Side-chain edits to a minibinder against ribonuclease VapC

The target was the bacterial ribonuclease VapC.

Target sequence: MSPHHLRRTQRPNGRPLTLIVLDTNVVSYIFNNDSRARFYTEHLQGQRAFISFQTLEEIWNGAYRDSWGSRRKDDLTEYLEQYEVIWPDPDLVDSCARLRSERRAVGRELGIADAWIAATALMLNCPLATADRDFINIPGLRLIQAA

Starting binder sequence: MSEEEEIIEEGLEALRKELIEQGVNSEEKIEELVEYARDALEEVAEEYGLSPAELMKDIIEYKRKHPQHRGFAGFIFLLQKIARRKKEE

Predicted complex (target, then binder):
């Protein structure tokens, strides 16, 4: 056994890591160094950031739609490596389906992409960072949003 | 090392191997994620009134049957899912 963890730089203040899921828009803000990104990056210090598989599809769809060059797509690939991706399993599929059905029943339609993202945050029992107001009033879903 | 500690270390060692397999090649990042997983296991177990070792044992068994839940994301996902289900039982 190799001793390779003798002393390491610790997180400031010794705070434990917490979990956060990022909505697609927030991922984009950070990649593009958008002025809106600062609020979210401040909340990411010391955090493990998760994204739904659905966010991957949306981000890459945007890159293809806007005809990004290979260099920018390589930068995007490298950037996305910092995020932990949640892939669906049967329980997540069921949660997503129930959420969509419940939202439709009360007249507060939630698109399928947003439903995957919300279901992911609910399953992980962690907040969702988003600038999108569509997620407001989803039971059990905690939000981190800029004022 | 107690039997309970052995179970916990078995699960964390499996996570370490998965992180290496997934291409995480920084020893510092691997240890950070493993430390987080250990802390999360203990915090979630306490929250739900469960034994950390029992919870880890169930995670290990679930991963054996459902190998798509690998790495840090898989560990955290299973931790929350299994703990919630055990509370409901």
């Amino acid at each position: 056994m190799s001793p390779h963890h003798l002393r390491r730089t610790q997180r400031p203040n010794g705070r434990p890591l917490t979990l956060i899921v990022l909505d697609t828009n927030v991922v984009s803000y950070i990649f593009n160094n958008d002025s809106r990104a600062r609020f979210y990056t401040e909340h990411l210090q010391g955090q493990r950031a998760f994204i739904s598989f659905q966010t991957l599809e949306e981000i890459w769809n945007g890159a293809y739609r806007d005809s990004w060059g290979s260099r920018r797509k390589d930068d995007l690939t490298e950037y996305l490596e910092q995020y932990e991706v949640i892939w669906p399993d049967p329980d997540l599929v069921d949660s997503c389906a129930r959420l969509r059905s419940e939202r439709r029943a009360v007249g507060r339609e939630l698109g399928i992409a947003d439903a995957w993202i919300a279901a992911t945050a609910l399953m992980l029992n962690c907040p969702l960072a988003t600038a999108d107001r569509d997620f407001i009033n989803i039971p059990g879903l905690r939000l981190i949003q800029a004022a | 090392m107690s039997e309970e500690e052995e179970i916990i270390e078995e699960g964390l060692e499996a996570l370490r191997k998965e992180l290496i397999e997934q291409g995480v090649n920084s020893e510092e990042k691997i240890e950070e994620l493993v430390e987080y997983a250990r802390d999360a296991l203990e915090e979630v177990a306490e929250e739900y009134g469960l034994s950390p070792a029992e919870l880890m044992k169930d995670i290990i068994e679930y991963k054996r049957k459902h190998p798509q839940h690998r790495g840090f994301a898989g560990f955290i996902f299973l931790l929350q899912k299994i703990a919630r289900r055990k509370k409901e039982e």

Every structure and ranking here was computed, and none was measured in an experiment.

1. The first mutant carried A73->L in the binder's fourth helix, where alanine rested against target F50 and E84. It ranked far lower than the starting design, which remained the running best. No reliable bound arrangement was predicted, so there were no new contacts to inspect. The alanine probably occupied a tight spot that could not easily take a larger side chain.

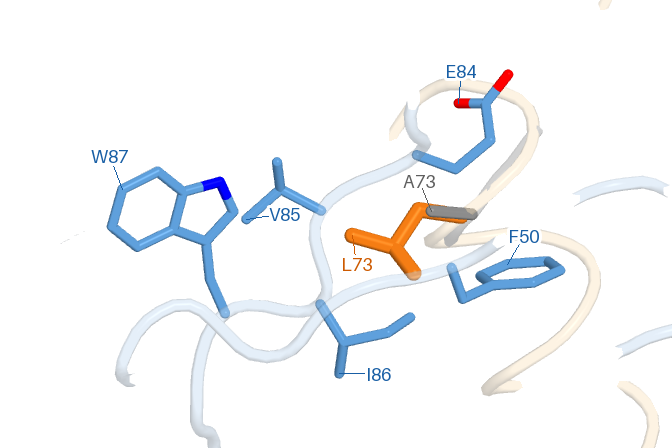
A73->L overlaid on the starting pose near target F50, E84 and I86, with the old side chain gray, the new one orange and target residues blue. The close-ups each come from a single predicted structure, whose polar contacts are dashed; the text counts only contacts that most of the models share.

2. One turn along the same helix, F77->Y added a hydroxyl to a ring that lay against target I86, D89, M123 and L124. This mutant ranked far higher and became the running best. Tyrosine kept those contacts, reached target L92 and formed a hydrogen bond with D89. It likely suited this patch because its ring could cover the nonpolar residues while its hydroxyl paired with the acid beside them.

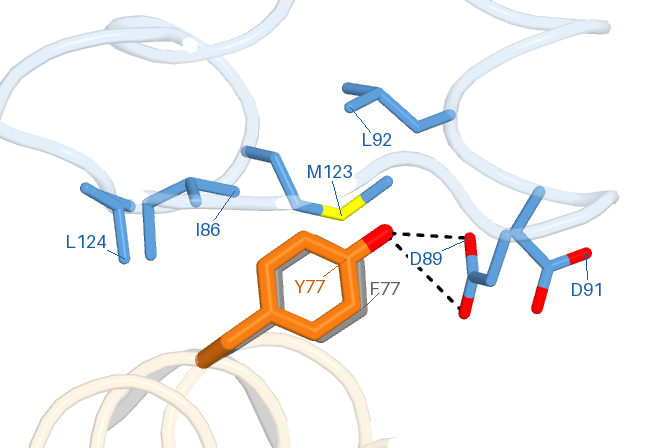
F77->Y among target I86, D89, L92, M123 and L124.

3. Y36->E and H66->Y were made together. Binder Y36, in the second helix, touched target L17 and R48, while H66, in a loop, had no consistent partner. The pair ranked higher, and both edits were carried forward. E36 formed a salt bridge with target R48, and Y66 settled against target P90. Either the charge pairing or the fit of an aromatic ring against proline could have helped, but the mutant did not separate them.

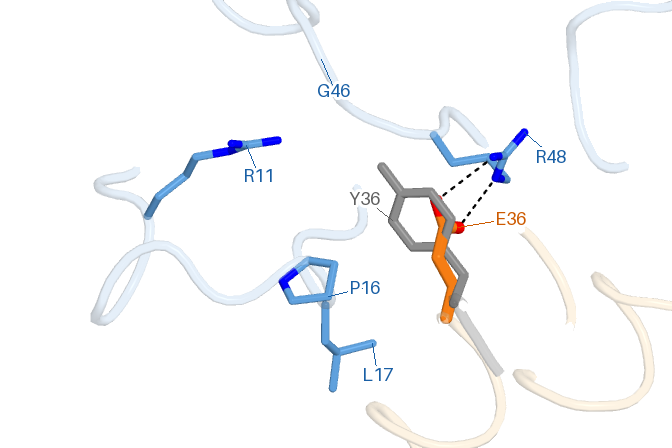
Y36->E beside target P16, L17 and R48.

4. Y62->E in the third helix was combined with E89->Q at the binder's C-terminus. Neither original residue made lasting contact with the target. The result ranked higher and took over as the running best. Binder Q89 still had no steady partner, and E62 lay near target D89 and D91, where like charges would ordinarily repel. The contacts did not explain the gain, and neither edit could be credited alone.

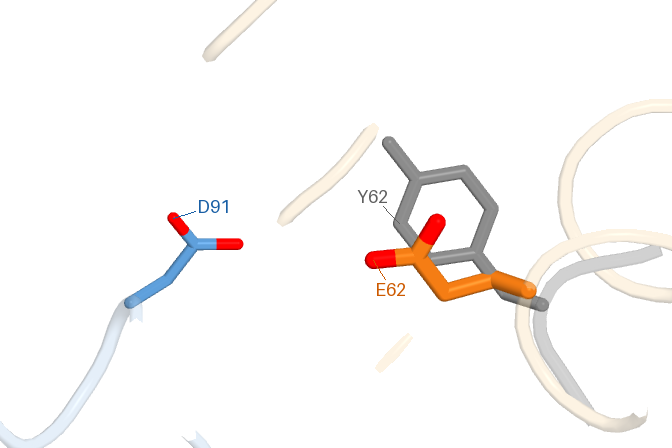
Y62->E near target D91.

5. Q68->L replaced a binder loop glutamine that leaned on target W87 and hydrogen-bonded to the backbone of P88. The mutant ranked lower, so glutamine stayed. Leucine only grazed those two residues. Although similar in size, it has no amide to offer a backbone carbonyl, and the missing bond and looser fit probably accounted for the drop.

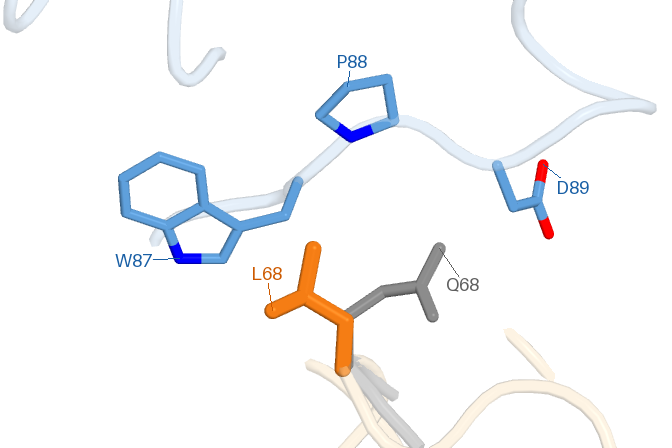
Q68->L alongside target W87, P88 and D89.

6. The next mutant combined E36->A with R84->L. Binder E36 had a salt bridge to target R48, and binder R84, in the fourth helix, donated a hydrogen bond to the backbone of target L122. The ranking was essentially unchanged, and neither edit was kept. A36 brushed target L17, while L84 lay against target M123. Both polar links seemed dispensable, though the new nonpolar contact might have offset a loss.

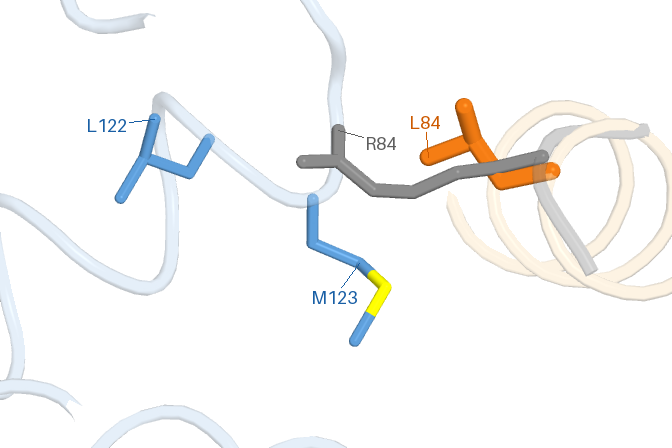
R84->L next to target L122 and M123.

7. A73->I and Y77->R both altered the fourth helix. The alanine touched target E84, and the tyrosine covered target I86, L92, M123 and L124 while hydrogen-bonding to D89. This combination ranked far lower and was dropped. The binder could not be placed on the target with confidence. Isoleucine may have crowded position 73, and arginine may have been a poor substitute for a ring on a largely nonpolar patch, but their shares of the loss were unknown.

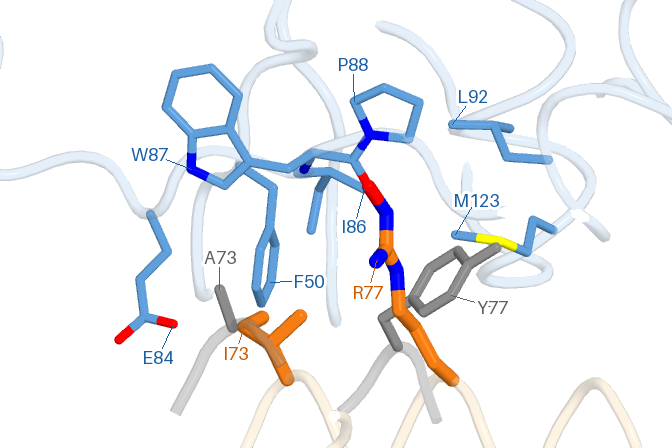
Y77->R and A73->I with target F50, E84, I86, L92 and M123.

8. L33->A shortened a second-helix residue that lightly touched target R48 and E84. With it, H69->F replaced a loop histidine that rested on target D89 and hydrogen-bonded to it. The mutant ranked lower, leaving the running best in place. A33 still grazed target R48, binder K29 was no longer near that arginine, and F69 touched D89 without a hydrogen bond. A nonpolar ring beside an acid was a plausible cause, although the shorter side chain at 33 could have contributed.

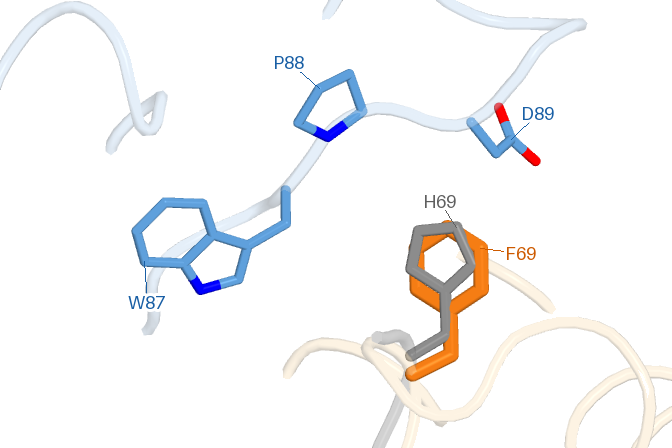
H69->F beside target W87, P88 and D89.

9. Q22->N changed a first-helix residue with no regular target contact, and E36->I replaced the glutamate paired with target R48. This mutant ranked about level with the running best and was not adopted. N22 found no partner, I36 made only glancing contact with R48, and binder E43 left target P16. Once again, the salt bridge from position 36 appeared to matter little.

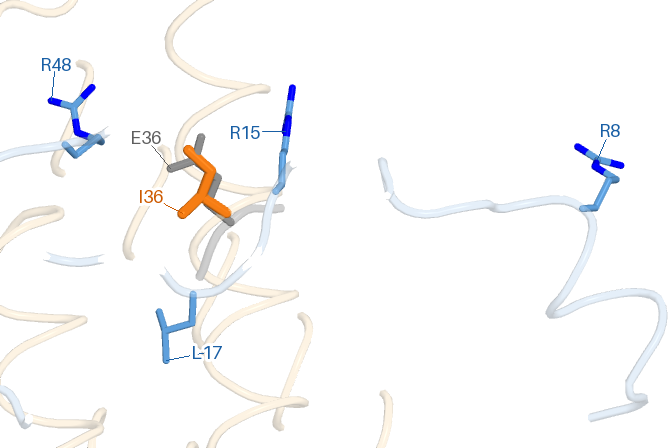
E36->I near target R8, R15, L17 and R48.

10. Two binder lysines changed in K29->E and K81->Y. K29, in the second helix, sat near the similarly charged target R48. K81, in the fourth, formed salt bridges with target D89 and D91 and touched M123. The mutant ranked far lower, and both lysines were retained. E29 had no stable contact. Y81 still touched M123 and hydrogen-bonded to D91, but binder R85 lost its bridge to D91 and binder Y77 lost contact with target L124. Removing a positive charge from the acidic patch was the likelier cause, though that edit was not tested alone.

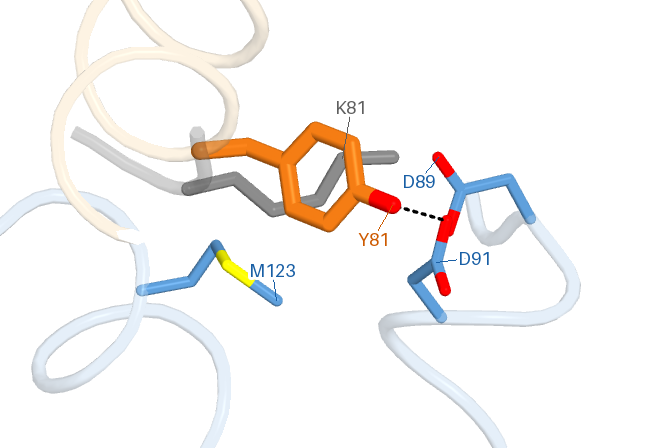
K81->Y facing target D89, D91 and M123.

11. R85->K exchanged one basic residue for another late in the fourth helix, where arginine formed a salt bridge with target D91. The ranking hardly moved, and the running best kept its arginine. Lysine made the same bridge, suggesting that either positive side chain could serve here.

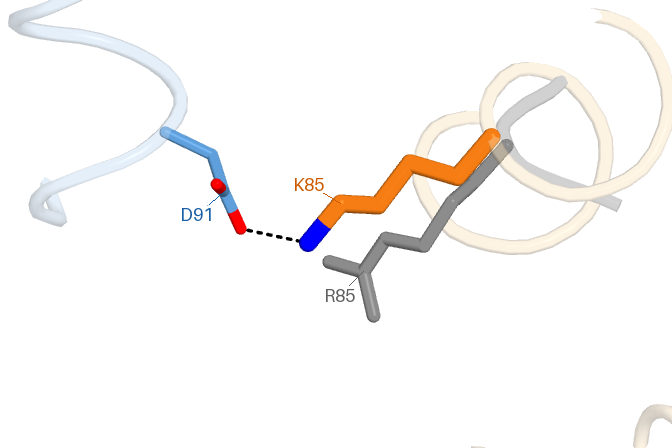
R85->K opposite target D91.

12. I76->L swapped a fourth-helix isoleucine, in contact with target F50, for its isomer. The mutant ranked lower and was set aside. Leucine lay against target L19 instead, while binder F72 lost contact with target E84 and binder E43 with target P16. Leucine branches farther from the backbone than isoleucine, and that difference in shape may have disturbed the surrounding fit.

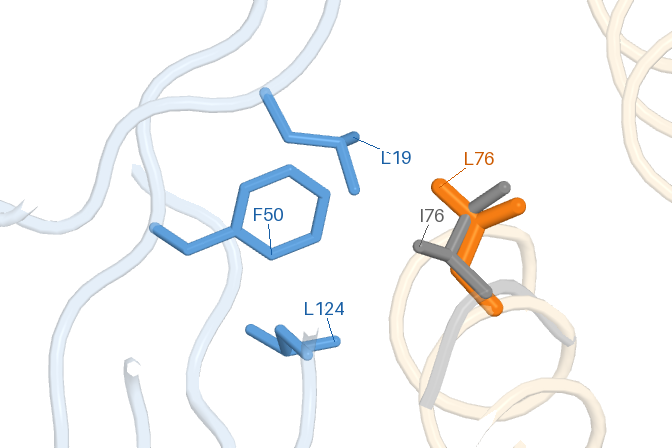
I76->L among target L19, F50 and L124.

13. K29->Y and L33->E were paired in the second helix. The lysine had been close to target R48, and the leucine had skimmed target R48 and E84. Together they ranked about the same as the running best, which stood. Y29 touched and hydrogen-bonded to target R8, while E33 formed salt bridges with R8 and R48. E33 also approached the negative charge of target E84. That repulsion, or the cost of drawing polar groups out of water, may have cancelled the benefit of the new bonds.

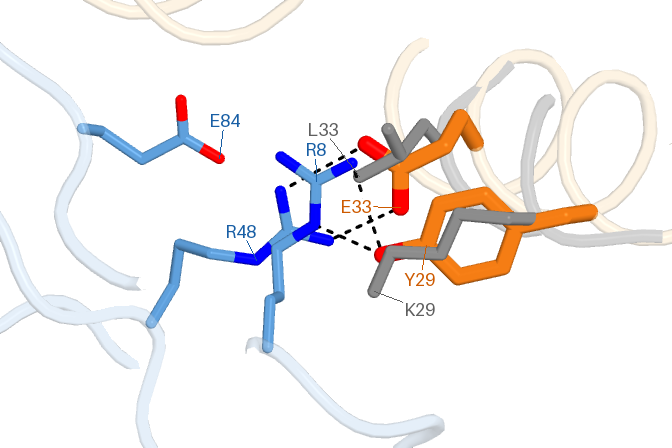
L33->E and K29->Y with target R8, R48 and E84.

14. E32->Y, in the second helix, was tried together with A73->L. The glutamate had only brushed target R48, and the alanine sat against target E84. This mutant ranked far lower, and neither edit survived. Y32 grazed target P12 and R48, L73 contacted target R48, F50 and E84, and binder K81 gained packing against target D89. Meanwhile, binder K29 and E36 parted from R48, and E43 from target P16. In keeping with the earlier edits at 73, the extra bulk probably forced the interface to shift, though Y32 could also have played a part.

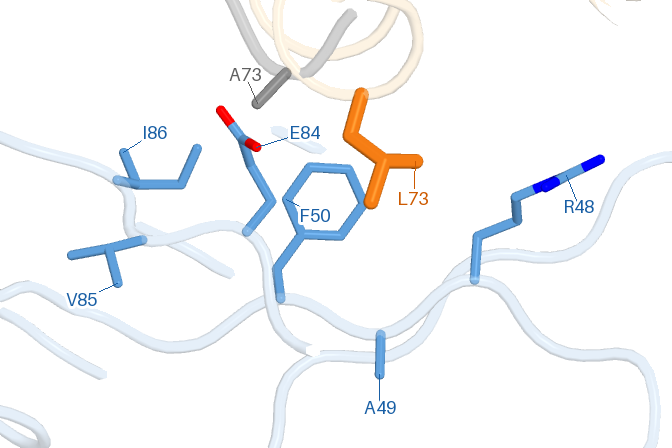
A73->L beside target R48, F50, E84 and I86.

15. L33->I was a single edit at the binder position that lightly touched target R48 and E84. It ranked neither clearly higher nor lower, so leucine remained. Isoleucine sat more firmly against R48, but closer packing at this spot apparently added little.

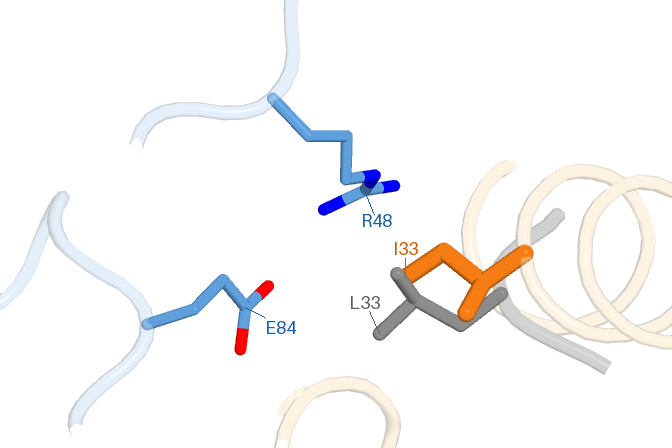
L33->I near target R48 and E84.

16. F72->M replaced a fourth-helix ring that lay across target R48, F50 and E84. The mutant roughly tied with the running best and was not carried forward. Methionine kept only the R48 contact, while binder K29 moved away from that residue and binder Y77 from target L92. The contacts did not explain why these losses were tolerated, but an aromatic ring seemed unnecessary at 72.

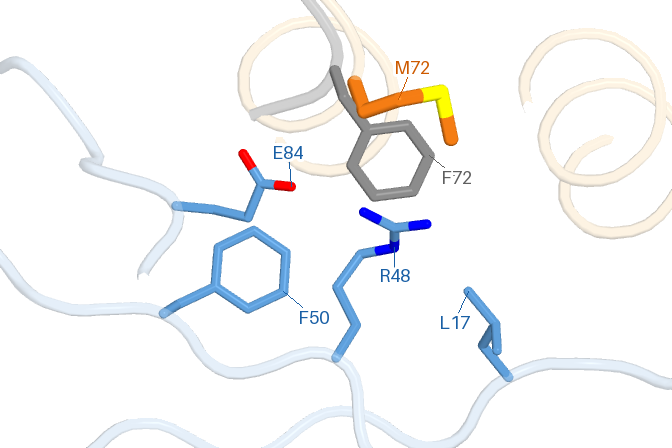
F72->M with target L17, R48, F50 and E84.

17. E43->T in the second helix accompanied I76->L. The original binder residues touched target P16 and F50, respectively. The pair ranked lower, and the running best was unchanged. T43 had no persistent contact, L76 reached both target L19 and F50, and binder F72 again separated from target E84. Since I76->L had lowered the ranking alone, it probably did so here. Contact with F50 survived this time, which pointed to side-chain shape and its effect on neighbors as the shared problem.

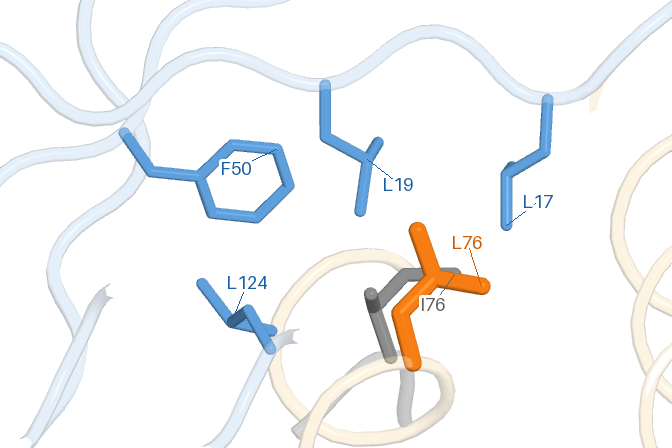
I76->L near target L17, L19, F50 and L124.

18. E36->L and R84->Q replaced the binder residues that bridged to target R48 and hydrogen-bonded to the backbone of target L122, respectively. The ranking stayed about where it was, and the edits were not kept. L36 made slight contact with R48, while Q84 hydrogen-bonded to the backbones of target L122 and M123. A neutral amide can bond to backbone much as arginine does, so charge was probably not needed at binder position 84.

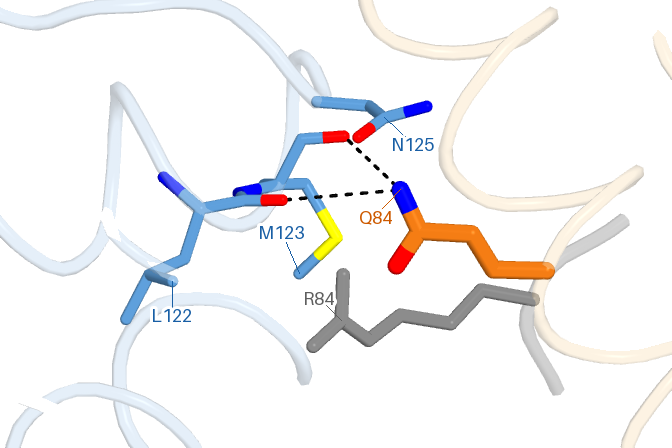
R84->Q alongside target L122, M123 and N125.

The best design overall was the fourth mutant, carrying F77->Y, Y36->E, H66->Y, Y62->E and E89->Q. It ranked far higher than the starting design, and its interface was predicted with confidence.

Final binder sequence: MSEEEEIIEEGLEALRKELIEQGVNSEEKIEELVEEARDALEEVAEEYGLSPAELMKDIIEEKRKYPQHRGFAGFIYLLQKIARRKKEQ

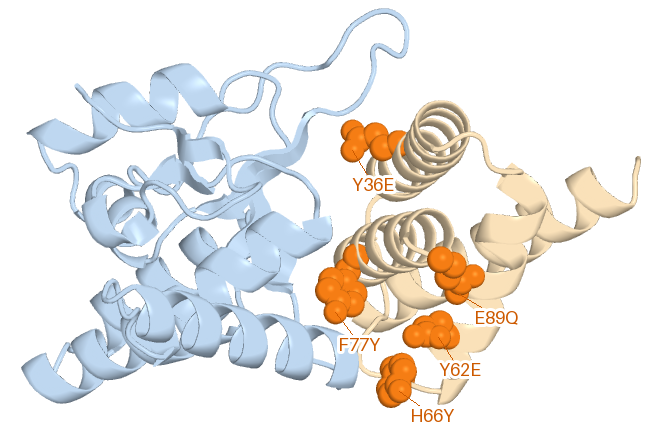
The whole final complex, with the target pale blue, the binder pale orange and side chains that differ from the start as orange spheres.

Against VapC, the predictions favored a binder whose fourth helix matched both the nonpolar surface of target F50, I86, L92, M123 and L124 and the acidic pair D89 and D91. The clearest preference was for tyrosine at binder position 77, combining ring packing with a hydrogen bond. Around it they favored a small alanine at 73, isoleucine over leucine at 76, and probably a positive charge at 81. Arginine and lysine served equally at 85. In the binder's preceding loop, they favored side chains able to hydrogen-bond: glutamine at 68 and, less certainly, histidine at 69.

Binder E36 with Y66, and E62 with Q89, were supported only as pairs. Binder positions 33, 36, 72 and 84 each accepted other side chains with little change, and added contacts around target R48 brought no clear gain by themselves. The predictions argued against bulk at 73 and against leucine at 68 or 76. On the evidence of combined edits, they also disfavored arginine at 77 and the removal of the hydrogen bond and salt bridges that positions 69 and 81 offered to the target's acidic patch.